# Fitting a helical minibinder to VapC

A protein surface that mixes hydrocarbon side chains with charged ones poses a double problem: a binder must cover the nonpolar patches without stranding polar groups away from water. The site considered here, on the bacterial tRNA(fMet)-specific endonuclease VapC, is such a surface, with leucines, an isoleucine and a tryptophan lying among glutamates and lysines. All structures and binding outcomes below were predicted computationally, not measured.

Target sequence: MKLLIDANVLLDVLQNREPHVQSSSVVWKLCETEKAKGYVSALTFANLVYIMRKELEPKKIKETLDALSLIFEFSDFNVSDLTHAAELEWDDFEDALQSVTAERVHADYIITRNVRDFTKSKVVAFTPSELIARI

Starting binder sequence: MSEEMKEVKKLLKKAREMRKAEGTPDIVFSNAAYLMYNLTRSLFKEILQGKPISDFIKLAKKVL

Structure prediction before any mutation:
Amino acid sequence: MKLLIDANVLLDVLQNREPHVQSSSVVWKLCETEKAKGYVSALTFANLVYIMRKELEPKKIKETLDALSLIFEFSDFNVSDLTHAAELEWDDFEDALQSVTAERVHADYIITRNVRDFTKSKVVAFTPSELIARI
Amino acid sequence: MSEEMKEVKKLLKKAREMRKAEGTPDIVFSNAAYLMYNLTRSLFKEILQGKPISDFIKLAKKVL
Repeated sequence: MKLLIDANVLLDVLQNREPHVQSSSVVWKLCETEKAKGYVSALTFANLVYIMRKELEPKKIKETLDALSLIFEFSDFNVSDLTHAAELEWDDFEDALQSVTAERVHADYIITRNVRDFTKSKVVAFTPSELIARI
Repeated sequence: MSEEMKEVKKLLKKAREMRKAEGTPDIVFSNAAYLMYNLTRSLFKEILQGKPISDFIKLAKKVL
């Protein structure tokens, strides 16, 4: 099972965000134990760096990202992905890019707390709780 | 990747191998899945609190 993991699912666990941390932790367990292949887009990587730089020194940010790479696979994006996402003409370009990335890595699902943002996605989006109910 | 993080990678690989050897069908409730989850939560807690990764390595070696 291949999953594209949105930033909010990662941050739920990293920042212990209640009430979401419980269901997001199960998604992390699936990836940690290799029962699922968890992909994290390069866009999500950049957003995590931008968020973390407010509280952490560059060395600690690098350590956090290195640790994430032991669990999740960071997926590149290229100009073709950006062009494809722009052609979708979604109101939120970043979500379109996530959907295009999910297609390119052949993800079975996008895992996000904001499933309404992905109603137009060819790769279906689930919340962590919705994924748990189906496995 | 630092030498400490390479050691963390080896320890997490060992925990995954213990999970496969356990042979349990329930990946979220097996003893190895709890061990793996607790190790990764401890790792991120140490990093995010600014603690040295060596504290995690010491803990992981004690439980593995």

The 64-residue binder met the target mainly through two helices. Helix 1 ran past target Leu70 toward Thr33 and Glu34, while helix 2 lay against target residues including Trp28, Glu32 and Ile71. Each mutant was made from, and compared with, the current lead, meaning the best design up to that point.

## M5Q/A33F

The double edit M5Q/A33F was expected to reduce affinity and was set aside. In binder helix 1, Met5 had rested against target Glu63, Asp66 and Ala67, whereas Ala33 in helix 2 only grazed target Thr33. The mutant could not be placed reliably on the target. Either the polarity of glutamine or the bulk of phenylalanine may have been responsible.

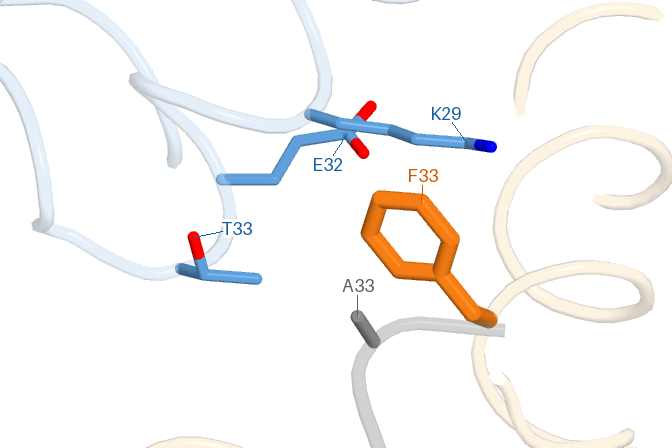
A33F is overlaid on the earlier design's pose near target Lys29, Glu32 and Thr33, with the old side chain gray, the new one orange and target residues blue. These views use one predicted model apiece and draw its polar contacts as dashes; only those that persist from model to model count as bonds in the text.

## M5W

M5W was also predicted to reduce affinity. No dependable binding arrangement emerged once tryptophan replaced the binder methionine. A flexible chain can mould itself to the target helix around Ala67, and a large, rigid indole probably could not.

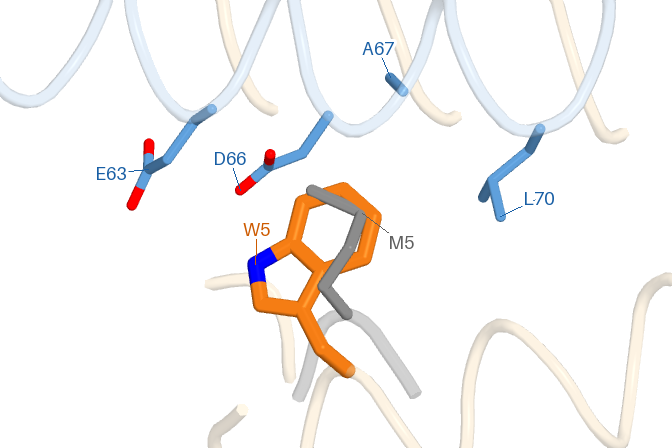
M5W is shown beside target Glu63, Asp66, Ala67 and Leu70.

## M1E

Reduced affinity was expected for M1E, at the binder's amino terminus. Met1 had only brushed target Lys62, Asp66 and Leu70, yet the mutant's placement was uncertain. Repulsion from target Asp66 was possible, but such marginal contacts explained little. The starting design remained the current lead.

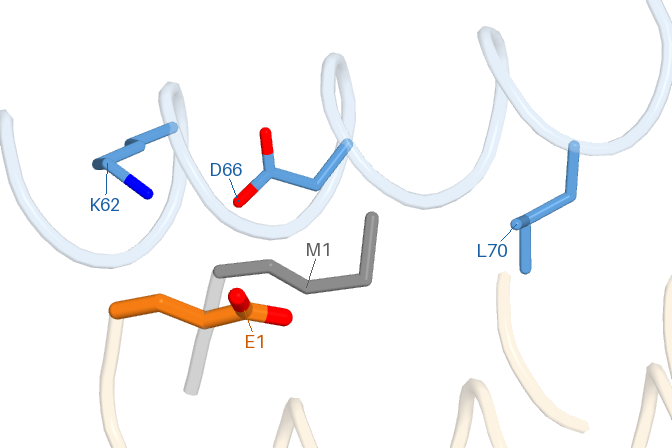
M1E appears with target Lys62, Asp66 and Leu70.

## Y37F

Y37F, in binder helix 2, was expected to enhance affinity, and this mutant became the current lead. Tyr37 had hydrogen-bonded to target Ser25 and lain against Ser25 and Lys29. Phenylalanine gave up the hydrogen bond, kept both neighbours and also reached target Val13 and Trp28. Without its hydroxyl, the ring plausibly settled further into nonpolar surroundings.

Elsewhere, binder Leu48 gained contact with target Met52, while binder Lys20 lost its salt bridge to target Glu34 and binder Phe44 lost touch with target Thr64.

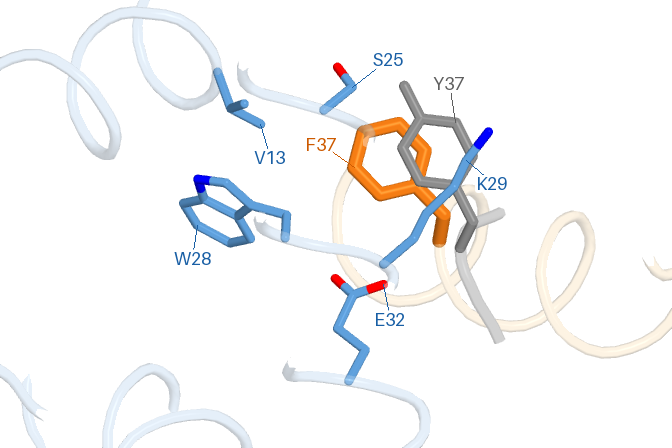
Y37F is shown among target Val13, Ser25, Trp28 and Lys29.

## R41E

The charge reversal R41E was predicted to reduce affinity sharply. Arg41, in binder helix 2, had formed a hydrogen bond to target Asn16, and the mutant yielded no trustworthy complex. Glutamate is shorter and cannot donate hydrogen bonds as arginine does, so it probably could not maintain this link.

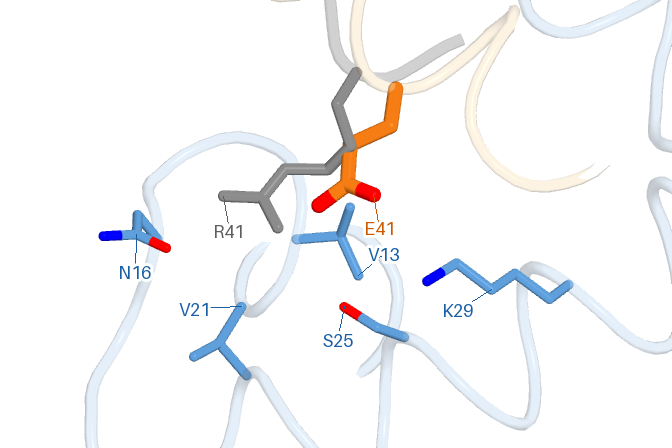
R41E is drawn near target Val13, Asn16 and Ser25.

## M5E/F37S

For M5E/F37S, a large reduction in affinity was expected. Binder Met5 had contacted target Glu63, Asp66 and Ala67, and binder Phe37 had covered the patch around target Trp28. The mutant's binding geometry was unresolved. Placing an acid beside two target acids and removing an aromatic ring were both plausible penalties, but their effects could not be separated.

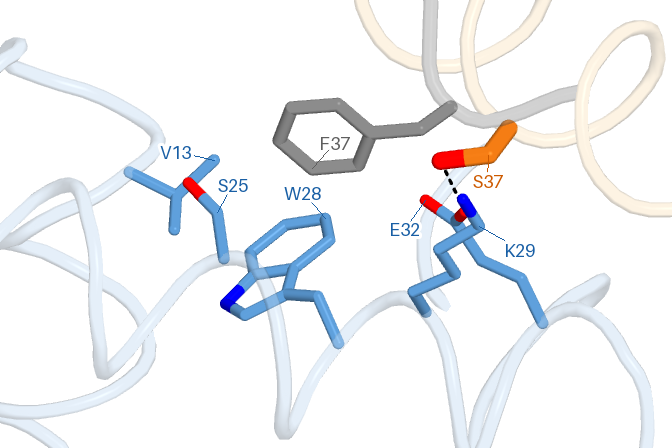
F37S appears beside target Val13, Ser25, Trp28 and Lys29.

## L12R

L12R was expected to reduce affinity greatly. Leu12, in binder helix 1, had leaned on target Leu70, and with arginine the binder found no reliable position. The likely cost was exchanging a hydrophobic leucine pairing for a long, charged side chain that prefers water.

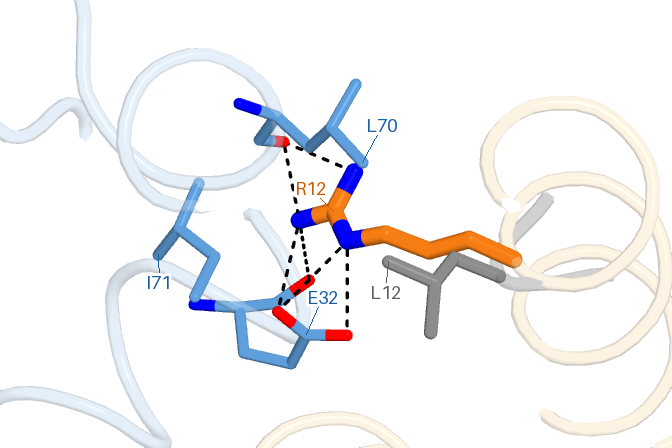
L12R is shown with target Glu32, Leu70 and Ile71.

## G50K

G50K, in the binder loop after helix 2, was predicted to reduce affinity. Gly50 had scarcely met target Glu57 and Lys60. Lysine formed a salt bridge with Glu57 but also approached the like charge of target Lys59.

Binder Arg19 and Met36 gained contacts with target Thr33, whereas binder Phe44 and Ile53 lost theirs with target Ile71 and Glu63, respectively. Repulsion, lost packing or the loss of glycine's backbone freedom may have outweighed the new ion pair.

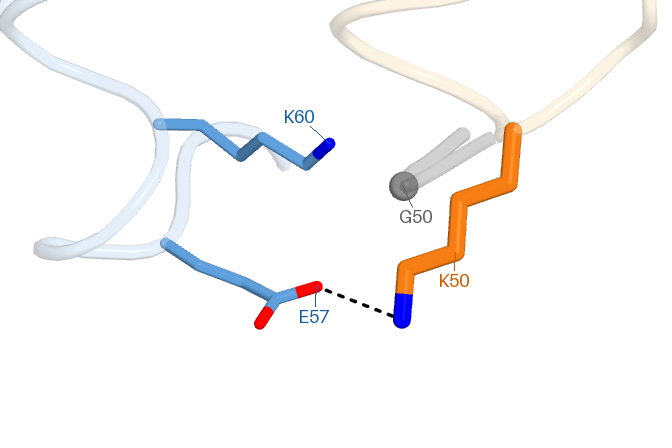
G50K is drawn beside target Glu57 and Lys60.

## V8Q

Affinity was expected to fall steeply with V8Q. Val8, one turn from Leu12 in binder helix 1, had also touched target Leu70. The mutant gave no convincing complex, perhaps because a polar amide was a poor cover for that leucine.

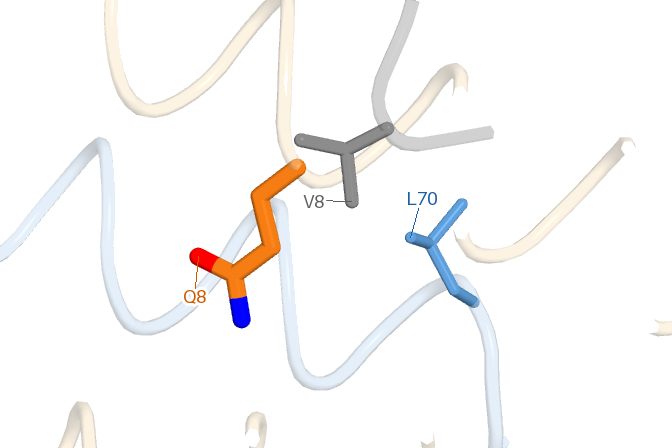
V8Q appears next to target Leu70.

## I47Q

I47Q likewise brought a large predicted reduction in affinity. Ile47, late in binder helix 2, had lain against target Lys60 and Glu63, while the glutamine mutant could not be positioned with confidence. Both target residues carry hydrocarbon stems beneath their charged tips, which may explain why isoleucine suited them.

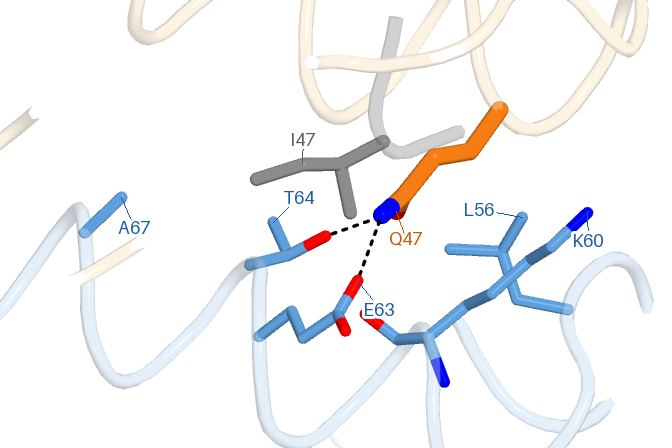
I47Q is shown among target Leu56, Lys60, Glu63 and Thr64.

## F37M/I53V

Together, F37M and I53V were expected to reduce affinity. Binder Met37 retained target Lys29 but gave up Val13, Ser25 and Trp28. In binder helix 3, the shorter Val53 hardly reached target Glu63, against which isoleucine had rested. The hydrogen bond from binder Arg41 to target Asn16 also disappeared. Both edits thinned the packing, so neither could be blamed alone.

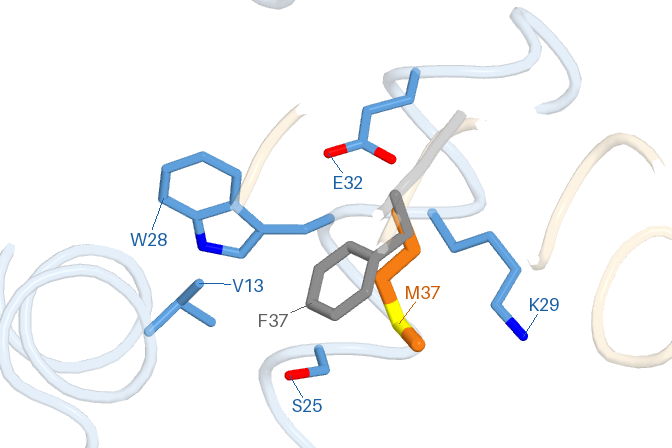
F37M, from the F37M/I53V mutant, is drawn with target Val13, Ser25, Trp28 and Lys29.

## L12H/F37M

The prediction for L12H/F37M was reduced affinity. Binder His12 kept leucine's contact with target Leu70 and added packing and a hydrogen bond with target Glu32, but binder Met37 again held only target Lys29.

Binder Met1 met target Asp66, and binder Lys20 regained its salt bridge to target Glu34. However, binder Glu4 approached the like-charged target Glu63, and binder Ile27 left target Lys35. The added contacts may have failed to repay the lost aromatic packing, although neither edit was tested alone.

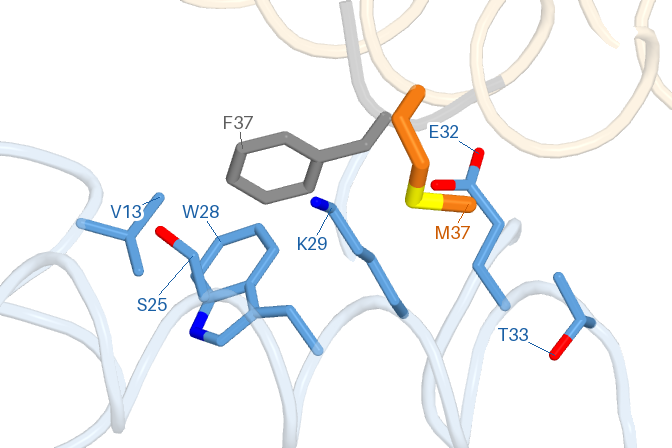
F37M, from the L12H/F37M mutant, appears near target Val13, Trp28, Lys29 and Glu32.

## M36F

M36F was expected to reduce affinity, leaving the Y37F mutant as the current lead. Met36, in binder helix 2, had pressed against target Glu32, whereas phenylalanine merely skimmed Glu32 and Thr33. Binder Arg19 gained a hydrogen bond to the backbone of target Thr33, but the rigid ring apparently followed this surface less well than methionine.

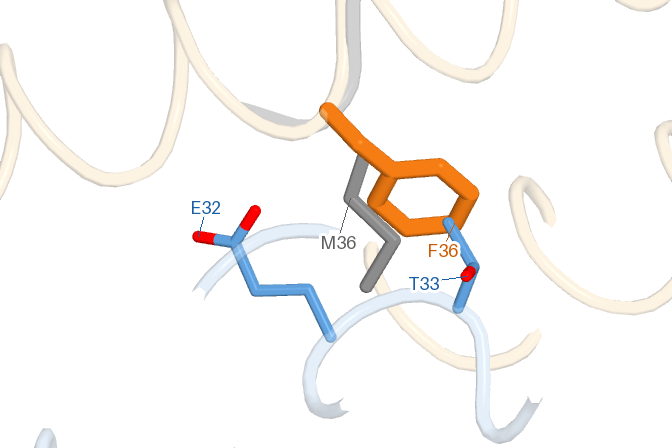
M36F is shown beside target Glu32 and Thr33.

## R19V

R19V, in binder helix 1, was expected to enhance affinity greatly and was carried forward. Although Arg19 had engaged target Thr33 in the starting design, it had no consistent partner in the current lead. Valine nestled against Thr33, binder Arg16 also came to rest on that residue, and binder Lys20 recovered its salt bridge to target Glu34.

A compact hydrocarbon side chain probably suited the threonine's methyl group. Removing a positive charge near target Lys35 may also have helped.

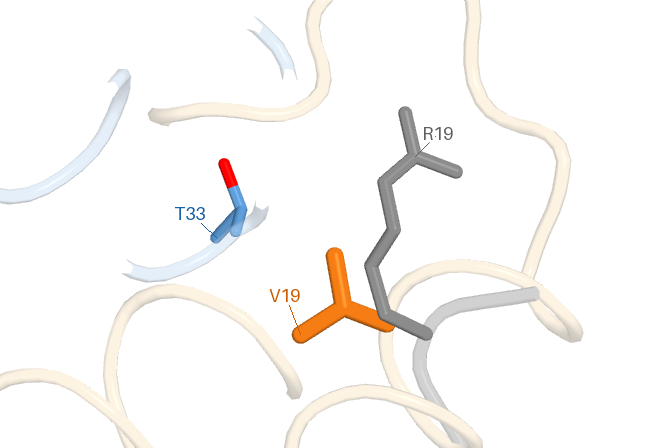
R19V is drawn next to target Thr33.

## E46I/I53L

Enhanced affinity was predicted for E46I/I53L, which became the current lead. Binder position 46, in helix 2, made no persistent target contact as either glutamate or isoleucine, and binder Leu53 lay against target Glu63 as isoleucine had. The gains appeared nearby, where binder Leu43 met target Ala67 and binder Ile47 met target Lys60. Helices 2 and 3 may have settled differently, but the contacts did not reveal which edit mattered.

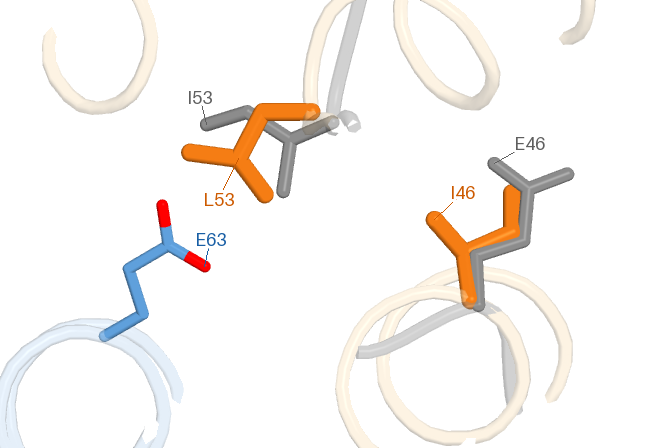
I53L and E46I are shown with target Glu63.

## R41K

R41K was expected to leave affinity about unchanged, and the current lead kept arginine. Binder Lys41 lost the hydrogen bond to target Asn16 and made only glancing contact with target Val13 and Asn16. Set beside R41E, this result suggested that positive charge, or simply avoiding negative charge, mattered more than that particular bond.

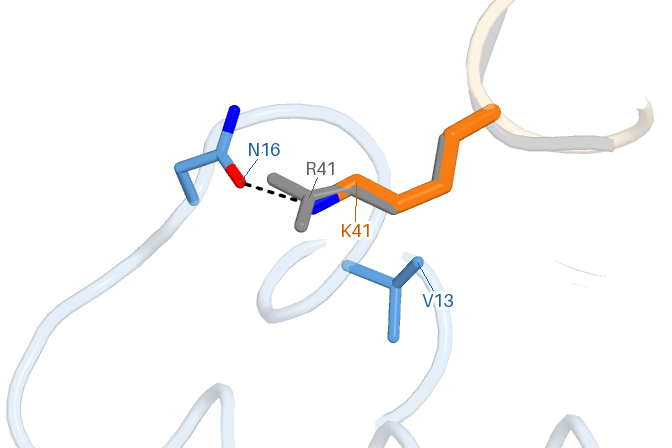
R41K appears beside target Val13 and Asn16.

## Y37F/R19V/E46I/I53L

The best design overall carried Y37F, R19V, E46I and I53L. Together these edits were expected to enhance affinity greatly over the start, and the interface was modelled with confidence.

Final binder sequence: MSEEMKEVKKLLKKAREMVKAEGTPDIVFSNAAYLMFNLTRSLFKIILQGKPLSDFIKLAKKVL

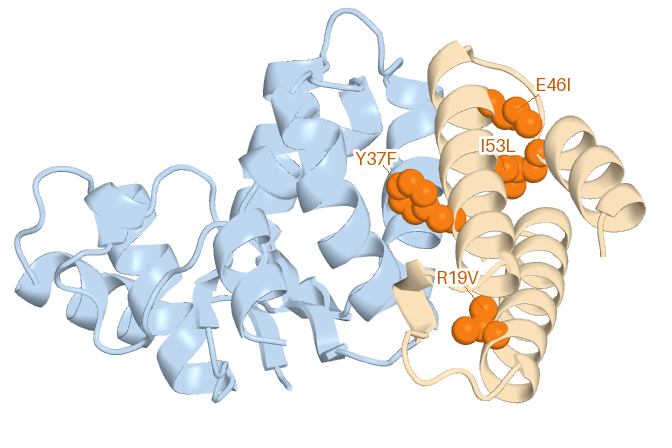
The whole final complex shows the target in pale blue, the binder in pale orange and the side chains that differ from the start as orange spheres.

## What VapC asks of a binder

The predictions favored a nonpolar face on binder helix 2. Phe37 covered target Val13 and Trp28, Phe44 met target Leu14, Trp28, Leu68 and Ile71, and Ile47 lay along target Lys60 and Glu63. On binder helix 1, they favored flexible Met5, aliphatic residues at positions 8 and 12 near target Leu70, and compact Val19 against target Thr33. Methionine suited binder position 36 and glycine position 50, while Ile46 and Leu53 were supported only as a pair.

Polar contacts bordered this packing. Binder Thr40 hydrogen-bonded to target Glu32, binder Arg16 and Lys20 paired with target Glu34, and binder position 41 accepted arginine or lysine. On the binder, the predictions disfavored glutamate at position 1 or 41, glutamine at 8 or 47, arginine at 12, and bulky rings at 5 or 36. A new salt bridge or hydrogen bond did not improve predicted affinity in the mutants that also gave up nonpolar packing at positions 37 or 44.